Designing an antibody against SepF

The target is SepF, a cell division protein, here in a sequence from environmental samples that may cover only one domain.

Target sequence: MIVHRAVLDDITGIPDILDWLSDGDIVILEMSRLLTAETELKMAVDKIQSFVEADMAGEVIRLGQSRLLLLPSTFDISEGESFAY

The binder is an antibody Fv with a heavy and a light chain, numbered sequentially along each chain rather than by an antibody convention.

Starting design: VH: QVQLVQSGAEVKKPGASVKVSCRASGYTRTISLISWVRQAPGQGLEWMGWIRLKRGTADYSQKLQGRVTMTTDTSTNTVYMELRTLQSDDTAVYYCARQYSPGVKLEHEEDPFVWGQGTTVTVSS VL: DVVMTQSPLSLPVTLGQPASISCRSSQSLLKSNGYALLNWFQQGPGQSPRRLIYKASNRASGVPDRFSGSGSGTDFTLKISRVEAEDVGVYYCMQDLQSPYTFGGGTKVEIK

This is the structural model for those sequences.
Amino acid sequence: MIVHRAVLDDITGIPDILDWLSDGDIVILEMSRLLTAETELKMAVDKIQSFVEADMAGEVIRLGQSRLLLLPSTFDISEGESFAY
Amino acid sequence: QVQLVQSGAEVKKPGASVKVSCRASGYTRTISLISWVRQAPGQGLEWMGWIRLKRGTADYSQKLQGRVTMTTDTSTNTVYMELRTLQSDDTAVYYCARQYSPGVKLEHEEDPFVWGQGTTVTVSS
Amino acid sequence: DVVMTQSPLSLPVTLGQPASISCRSSQSLLKSNGYALLNWFQQGPGQSPRRLIYKASNRASGVPDRFSGSGSGTDFTLKISRVEAEDVGVYYCMQDLQSPYTFGGGTKVEIK
């Protein structure tokens, strides 16, 4: 099990993130480079949330202004609620 | 650190097929595209396609669509490139190369692009 | 397909002098995040290519600082501030914005 500290530059990077999560790894994802690209940011978040929360029953947690914590299904949030980012 | 080791040189007749292997050693959970690039004698580089090592999904250059197939064996971290219906102008050095998707990187800098040593394929009658 | 055009095709250089190679793309390589998806490779005689520059201006690990890349949009330049003997070979630009990834035709750098 590895924790990946990754930076997303655009939506073409999402397949790699999903592969890490499928291996049971944790991803801390920096998305600050997408904050000015509103349409692409929404597409990226929608794709990540659908895979993590709907397809693999994992969790997406917002960390501050520009980061996400992505958890595979083997983990739970203590006292937390999932974000719909 | 990743090293890419390719299978040995091949001599083929027109109409035959060739299957070149590319094994990633030192490979970790860092997921990458494996591209295939060929170089005819005295010519430049030509991209043939890429395949995702883990998922096995591939995208091929339109010029080679229908003649090329890329596959993976995740148990050995090996990618295969098969080129069918060989012609004399398919004579080239065939390289595999690892790259990241341009849309994601790890926060610490890694060299995401590594080339194999090349495999010479000669097509002659 | 994105067409990549390099110039010059041949570049004889004098040791210790600067050199400059141009690459032009048929369409913009700029992403909305501000990065241009343009790579530079060097291929020494009888060797596999190696990457020098990625995202137009970032040096790859282990590449000497005499190499620099610049440009955005459709026009890109690789510069060598002081040519050394080991810099001979063929230099290629490559776009990785969209499939199929495409290379320039190459620039042969040789000591005159």

The site on the target includes a strand from Arg5 to Leu8, an acidic loop at Asp9 and Asp10, and a helical face carrying Asp16, Ile17, Asp19, Trp20 and Asp23. Arg33, Glu40 and Arg67 also border the binder. In the starting design, the heavy chain's CDR-H3 loop runs along the strand, CDR-H2 faces the helix, and the light chain meets the acidic loop.

Every structure and outcome here is computed, so any effect on binding is a prediction and has not been measured. Each candidate is built on the best design so far, called the parent, and compared with it.

1. Heavy R29K+I31T+E107R scores far below the parent. No reliable pose emerges, so only the old contacts can guide us. Heavy Arg29 forms a salt bridge with target Asp25, Ile31 has no stable contact, and Glu107 bridges to target Arg5 and Arg67. Putting a positive charge beside those arginines is the likeliest problem, though three simultaneous changes cannot prove it.

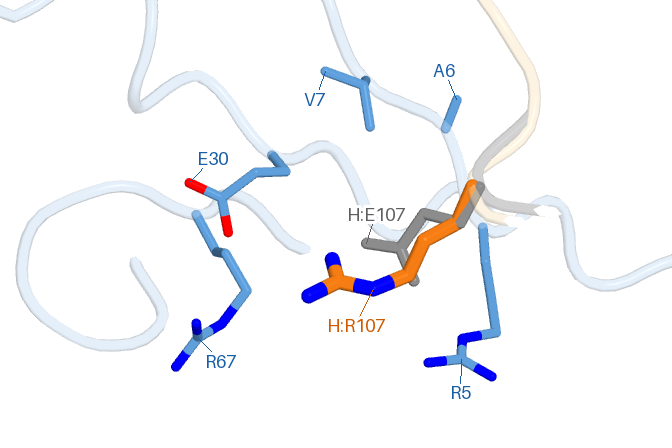
Heavy E107R near target Arg5, Val7 and Arg67, with the old side chain gray, the new one orange and target residues blue. Dashes in these pictures mark polar contacts in a single prediction; the description keeps to bonds found in a majority of the models.

2. Light D96A scores level with the parent. Neither side chain at this CDR-L3 position keeps hold of the target. Elsewhere, heavy Glu107 loses its salt bridge to target Arg67 at no evident cost. The parent stays.

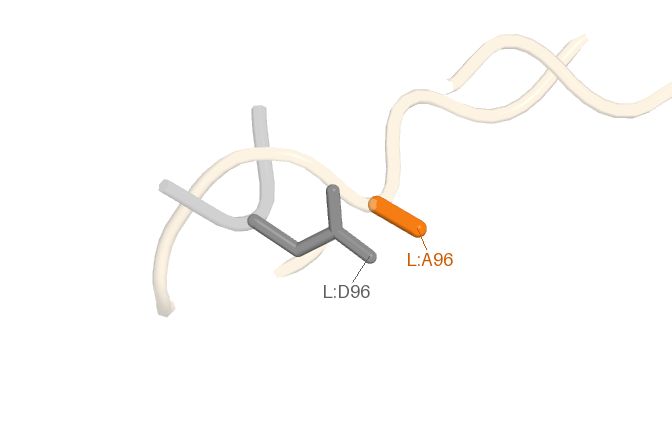
Light D96A, with no target residue close enough to draw.

3. With heavy S101K+L106I+E107V, the design scores far below the parent, and its placement on the target becomes uncertain. In the parent's CDR-H3, Ser101 hydrogen-bonds to the backbone of target Thr12 and Leu106 rests against target Trp20. Valine cannot replace the salt bridges of Glu107, which again makes that position a suspect, but the other changes may contribute.

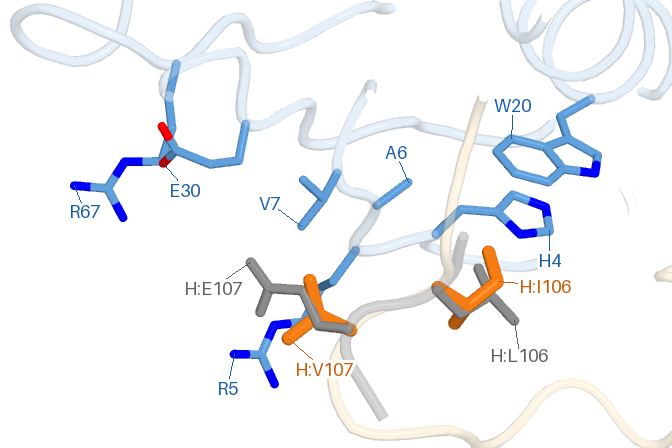
Heavy E107V and L106I near target Arg5, Val7, Trp20 and Arg67.

4. Heavy E107P on its own scores below the parent. Proline still touches target Arg5, but the backbone hydrogen bonding to that residue goes, along with the salt bridges and the contact with target Val7. Proline has neither a charge nor a backbone NH, so both losses may matter. Heavy Val104 also slips away from target Ile17.

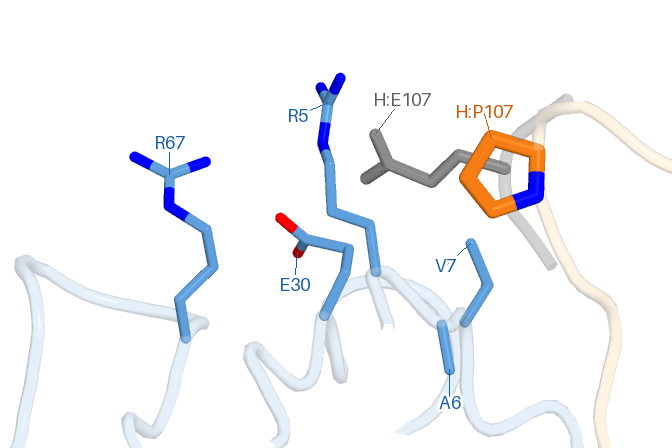
Heavy E107P beside target Arg5, Val7 and Arg67.

5. Heavy T30D+V104I+K105E ties with the parent. Position 30 only grazes the target before and after, while Ile104 adds contacts with target Ala6 and Trp20. Glu105 turns an uneasy closeness to target Arg33 into a salt bridge, but it sits near the like charge of target Asp9 and stops packing against Val7. Gains and losses may cancel, and nothing is kept.

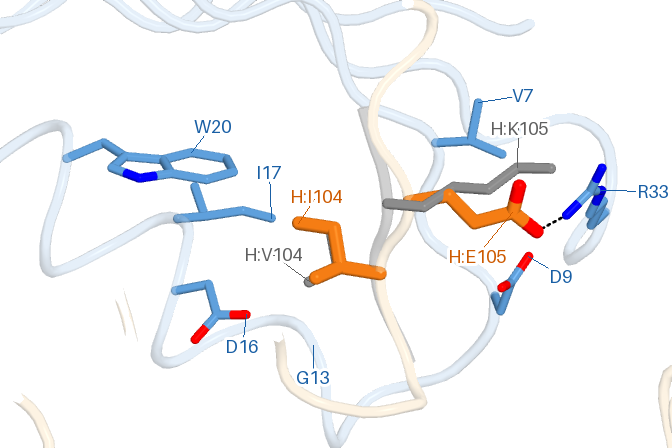
Heavy V104I and K105E among target Val7, Asp9, Ile17, Trp20 and Arg33.

6. Heavy K105R scores above the parent. Arginine preserves the backbone pairing and packing with target Val7, adds a salt bridge to target Asp9, and no longer lies close to target Arg33. Its longer reach and broad charged tip probably find the acidic partner that lysine misses. This candidate becomes the parent.

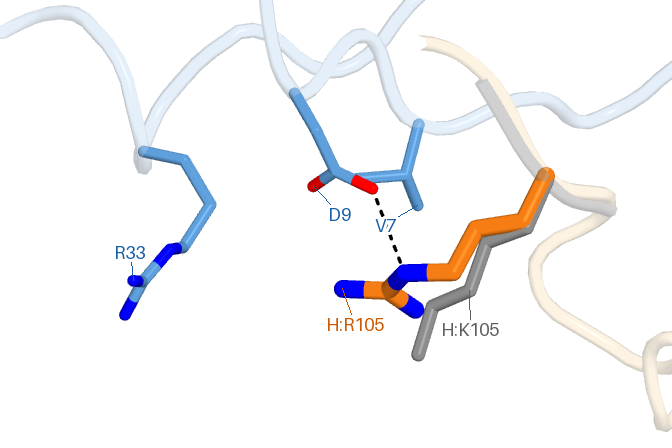
Heavy K105R with target Val7, Asp9 and Arg33.

7. Heavy V104I, now alone, scores about the same as the parent. Valine here already lies against target Gly13, Asp16, Ile17 and Trp20, and isoleucine's extra carbon adds Ala6. The patch seems to accept either branched hydrophobic residue, and valine stays.

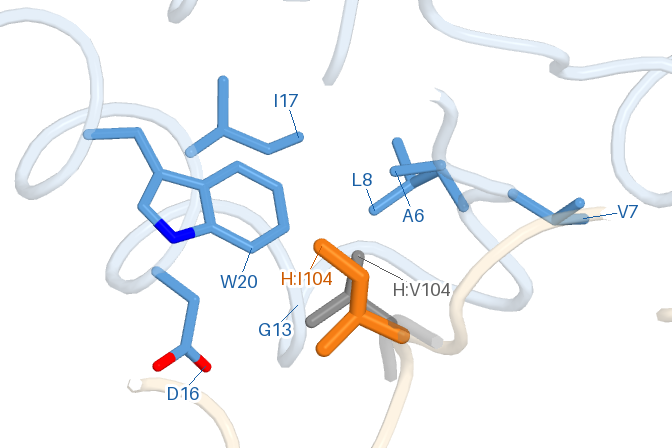
Heavy V104I against target Ala6, Gly13, Asp16, Ile17 and Trp20.

8. Light Y35D leaves the score about where it was. The CDR-L1 tyrosine lies against target Asp9 and Arg33 and hydrogen-bonds to the latter. Aspartate makes a salt bridge to Arg33 but gives up the packing and brings a negative charge near Asp9. That looks like an even trade, and the parent stands.

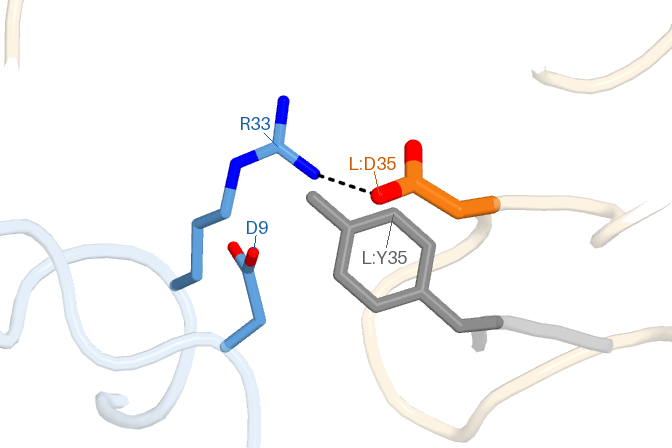
Light Y35D beside target Asp9 and Arg33.

9. Heavy Y27M+R52K+G103K scores far below the parent and yields no dependable pose. In the parent, heavy Tyr27 touches target Ile2, Arg52 bridges to target Asp16 and Asp19, and Gly103 pairs its backbone with that of target Asp9 and Asp10. Such a close approach may leave no room for lysine at 103, although the changes cannot be separated.

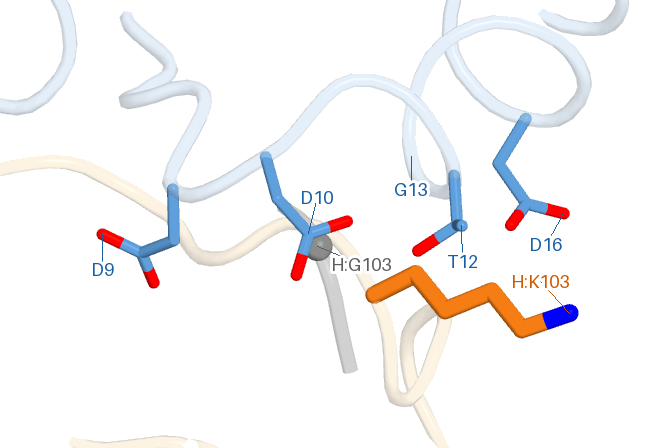
Heavy G103K near target Asp9, Asp10, Thr12 and Gly13.

10. Light N33S scores on a par with the parent. Serine makes the same hydrogen bond to the backbone of target Asp9 as asparagine, so either small polar residue appears to serve. Nearby, light Tyr35 switches its hydrogen bond from target Arg33 to Asp10. The change is not carried forward.

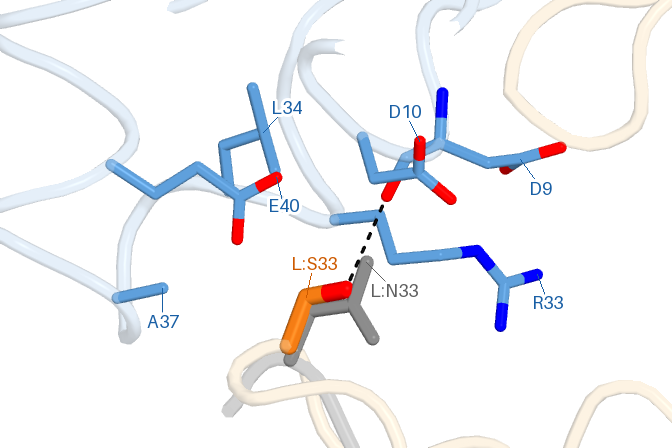
Light N33S near target Asp9, Asp10 and Arg33.

11. Heavy R52F scores below the parent. The CDR-H2 arginine sits against target Pro15 and forms salt bridges with Asp16 and Asp19, whereas phenylalanine only brushes Asp16. An uncharged ring has little to offer this acidic stretch of helix, which probably explains the drop.

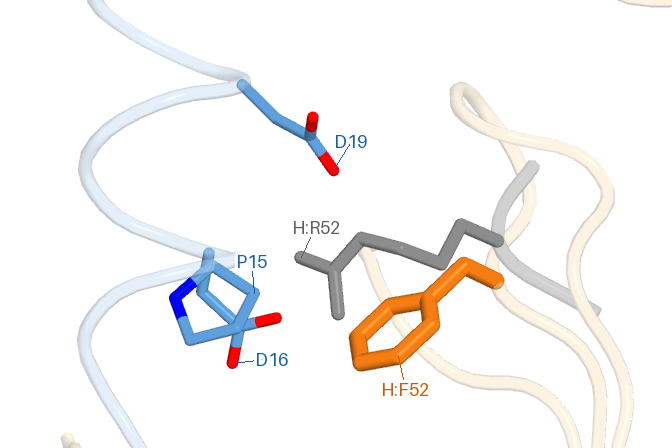
Heavy R52F facing target Pro15, Asp16 and Asp19.

12. Heavy R105I also scores below the parent. The backbone pairing with target Val7 survives, but the packing against Val7 and the salt bridge to target Asp9 do not. Heavy Ser32 and Ser101 lose contacts with target Asp16 as well. Backbone pairing alone seems insufficient here, and a long charged side chain appears to earn its place.

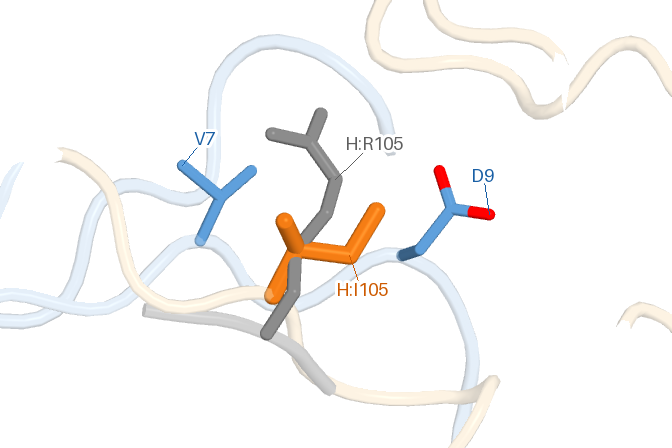
Heavy R105I with target Val7 and Asp9.

13. Heavy S32D scores above the parent and replaces it. Serine hydrogen-bonds to target Asp16, yet aspartate makes no lasting contact at all. Instead, CDR-H1 engages differently: heavy Thr30 hydrogen-bonds to target Trp20, and heavy Ile31 settles against Asp16 and Trp20. Heavy Arg29 lets go of target Ile2 and Asp25, and heavy Arg52 leaves Pro15. The gain is probably indirect, perhaps because repulsion from Asp16 nudges the loop into a better fit.

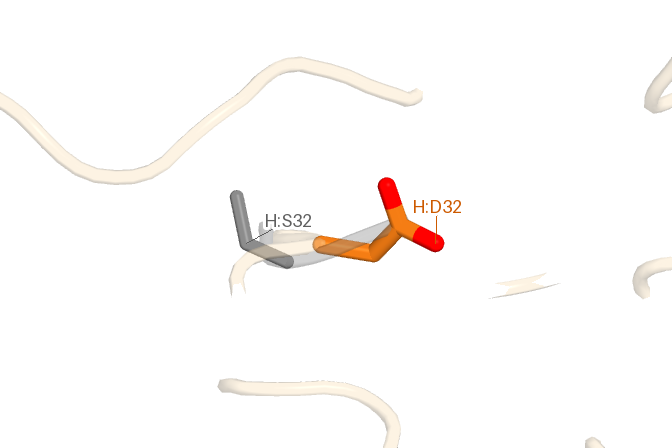
Heavy S32D, with the old binder laid onto the new pose and no target residue close enough to draw.

14. Heavy I31L + light S32W+N33H scores below the parent. Heavy Leu31 fails to keep isoleucine's contacts with target Asp16 and Trp20. Light Trp32 leans on target Glu40 without serine's hydrogen bond, and light His33 loses asparagine's hydrogen bonds to target Asp9 and Arg33. Each position gives something up, so no single change can take the blame.

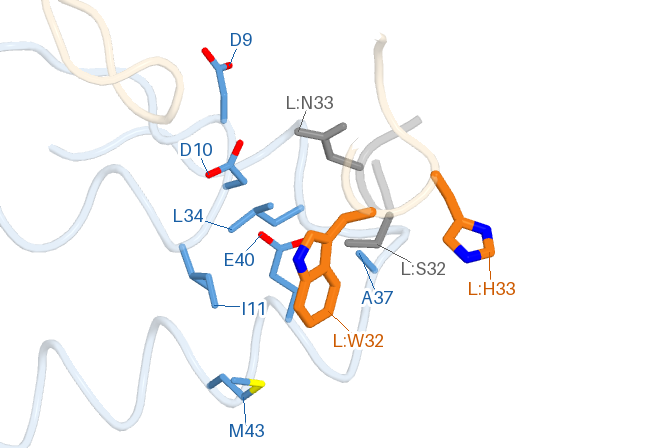
Light S32W and N33H near target Asp9, Asp10, Ala37 and Glu40.

15. Light Y35D, repeated on the current parent, again scores level. As before, a salt bridge to target Arg33 comes at the price of lost packing and a like charge near target Asp9. Heavy His108 also loses its hydrogen bond to target Arg5. Tyrosine stays.

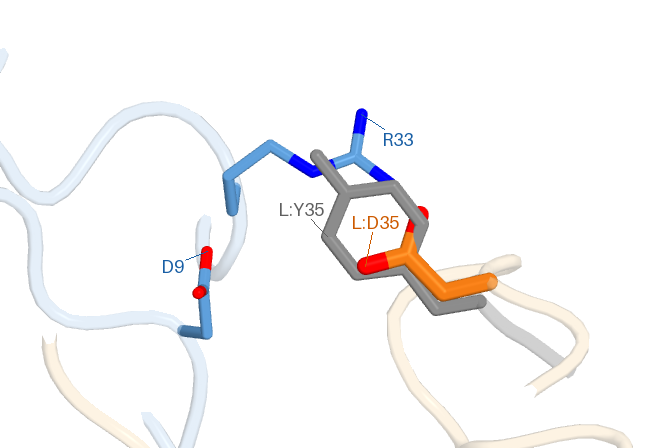
Light Y35D with target Asp9 and Arg33.

16. Heavy R52H+V104Q + light Y35E scores far below the parent. Heavy His52 reduces a salt bridge with target Asp16 to a hydrogen bond. Heavy Gln104 also hydrogen-bonds to Asp16 but loses contact with target Trp20. Light Glu35 makes much the same trade as the tolerated aspartate, so suspicion falls mainly on the heavy changes: less charge facing the helix, and a polar group in a hydrophobic patch.

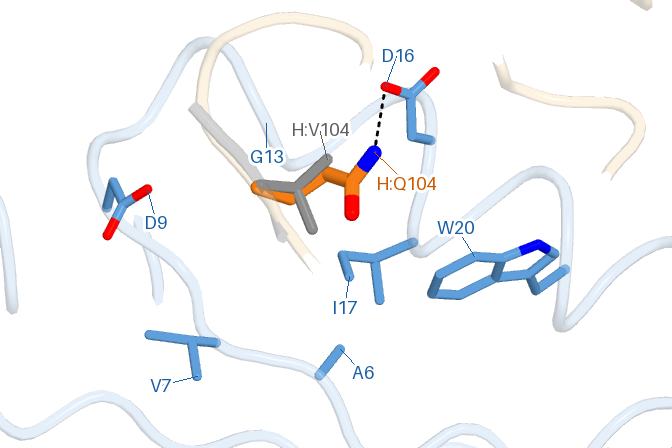
Heavy V104Q near target Gly13, Asp16, Ile17 and Trp20.

17. Light K31R scores below the parent. Both residues lie against target Asp10, and arginine adds a salt bridge that lysine lacks in this parent. The contacts do not explain the drop, a reminder that an extra salt bridge need not improve a design.

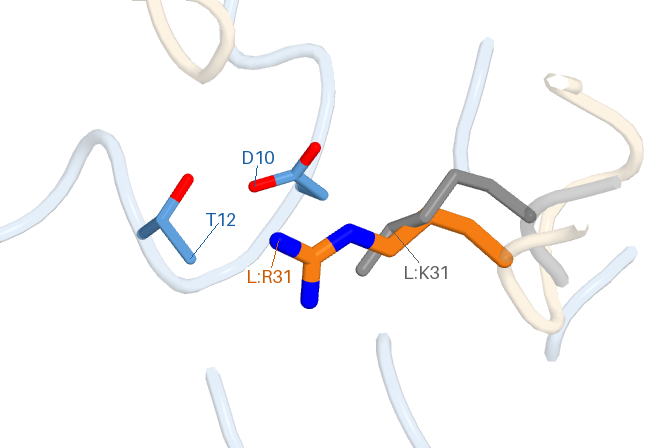
Light K31R beside target Asp10 and Thr12.

18. Heavy Y27R+V104I+L106I scores above the parent and is kept. Position 27 has no stable contact either way, and Ile106 rests on target Trp20 as leucine does. Ile104 trades target Gly13 for Leu8 and Ile17 while holding Asp16 and Trp20, and heavy Gly103 loses its backbone pairing with target Asp10. Fuller hydrophobic packing is a plausible reason, but V104I alone made no difference on an earlier parent, so the credit belongs to the combination.

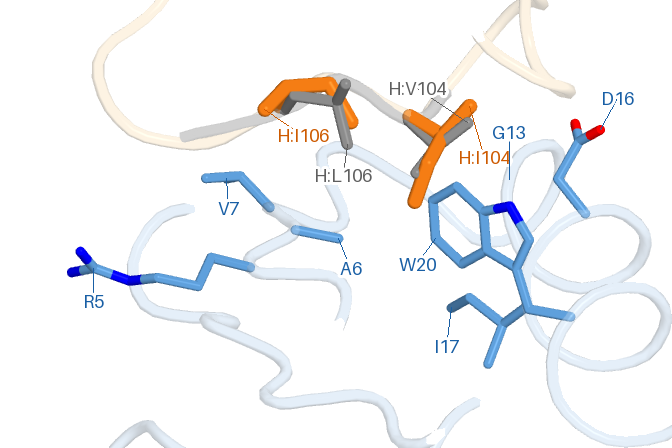
Heavy V104I and L106I near target Ala6, Asp16, Ile17 and Trp20.

The best design overall is candidate 18, which carries heavy Y27R+S32D+V104I+K105R+L106I and an unchanged light chain. It scores far above the starting design, and its interface is predicted with confidence.

Final design: VH: QVQLVQSGAEVKKPGASVKVSCRASGRTRTIDLISWVRQAPGQGLEWMGWIRLKRGTADYSQKLQGRVTMTTDTSTNTVYMELRTLQSDDTAVYYCARQYSPGIRIEHEEDPFVWGQGTTVTVSS VL: DVVMTQSPLSLPVTLGQPASISCRSSQSLLKSNGYALLNWFQQGPGQSPRRLIYKASNRASGVPDRFSGSGSGTDFTLKISRVEAEDVGVYYCMQDLQSPYTFGGGTKVEIK

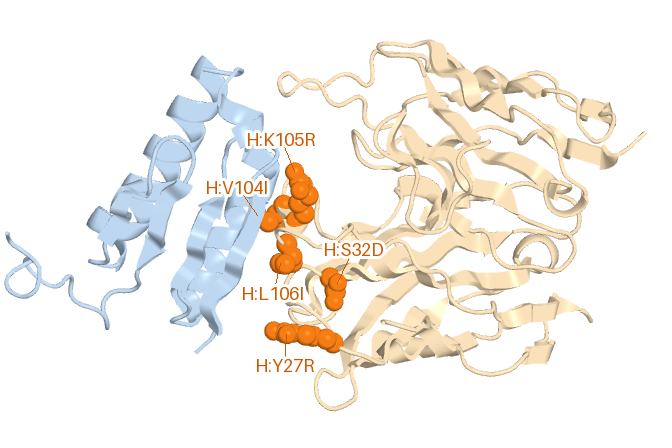
The whole final complex, with the target pale blue, the binder pale orange and the side chains that differ from the start as orange spheres.

So what does this target want? The predictions favor a CDR-H3 that pairs its backbone with the target's strand and loop, through heavy Gly103, Arg105 and Glu107. The charges should match their neighbors, with arginine at 105 reaching target Asp9 and glutamate at 107 meeting target Arg5 and Arg67. Between them and just before, branched hydrophobic residues at heavy 106 and 104 cover the patch around target Trp20.

Along the helix, the favored design presents heavy Arg52 and Arg55 to the target's aspartates, while heavy Thr30 and Ile31 meet Trp20, an arrangement that appears with aspartate at heavy 32. On the light chain, the predictions favor keeping Lys31 against target Asp10 and small hydrogen-bonding residues at 32 and 33. Light 35 accepts tyrosine or aspartate.

The clearest things to avoid are proline at heavy 107, isoleucine at heavy 105, phenylalanine at heavy 52 and arginine at light 31, each of which lowers the score alone. Other replacements for heavy Glu107, a bulky residue at heavy 103, a polar one at heavy 104 and large rings at light 32 and 33 also look unfavorable, though that evidence comes only from combined changes.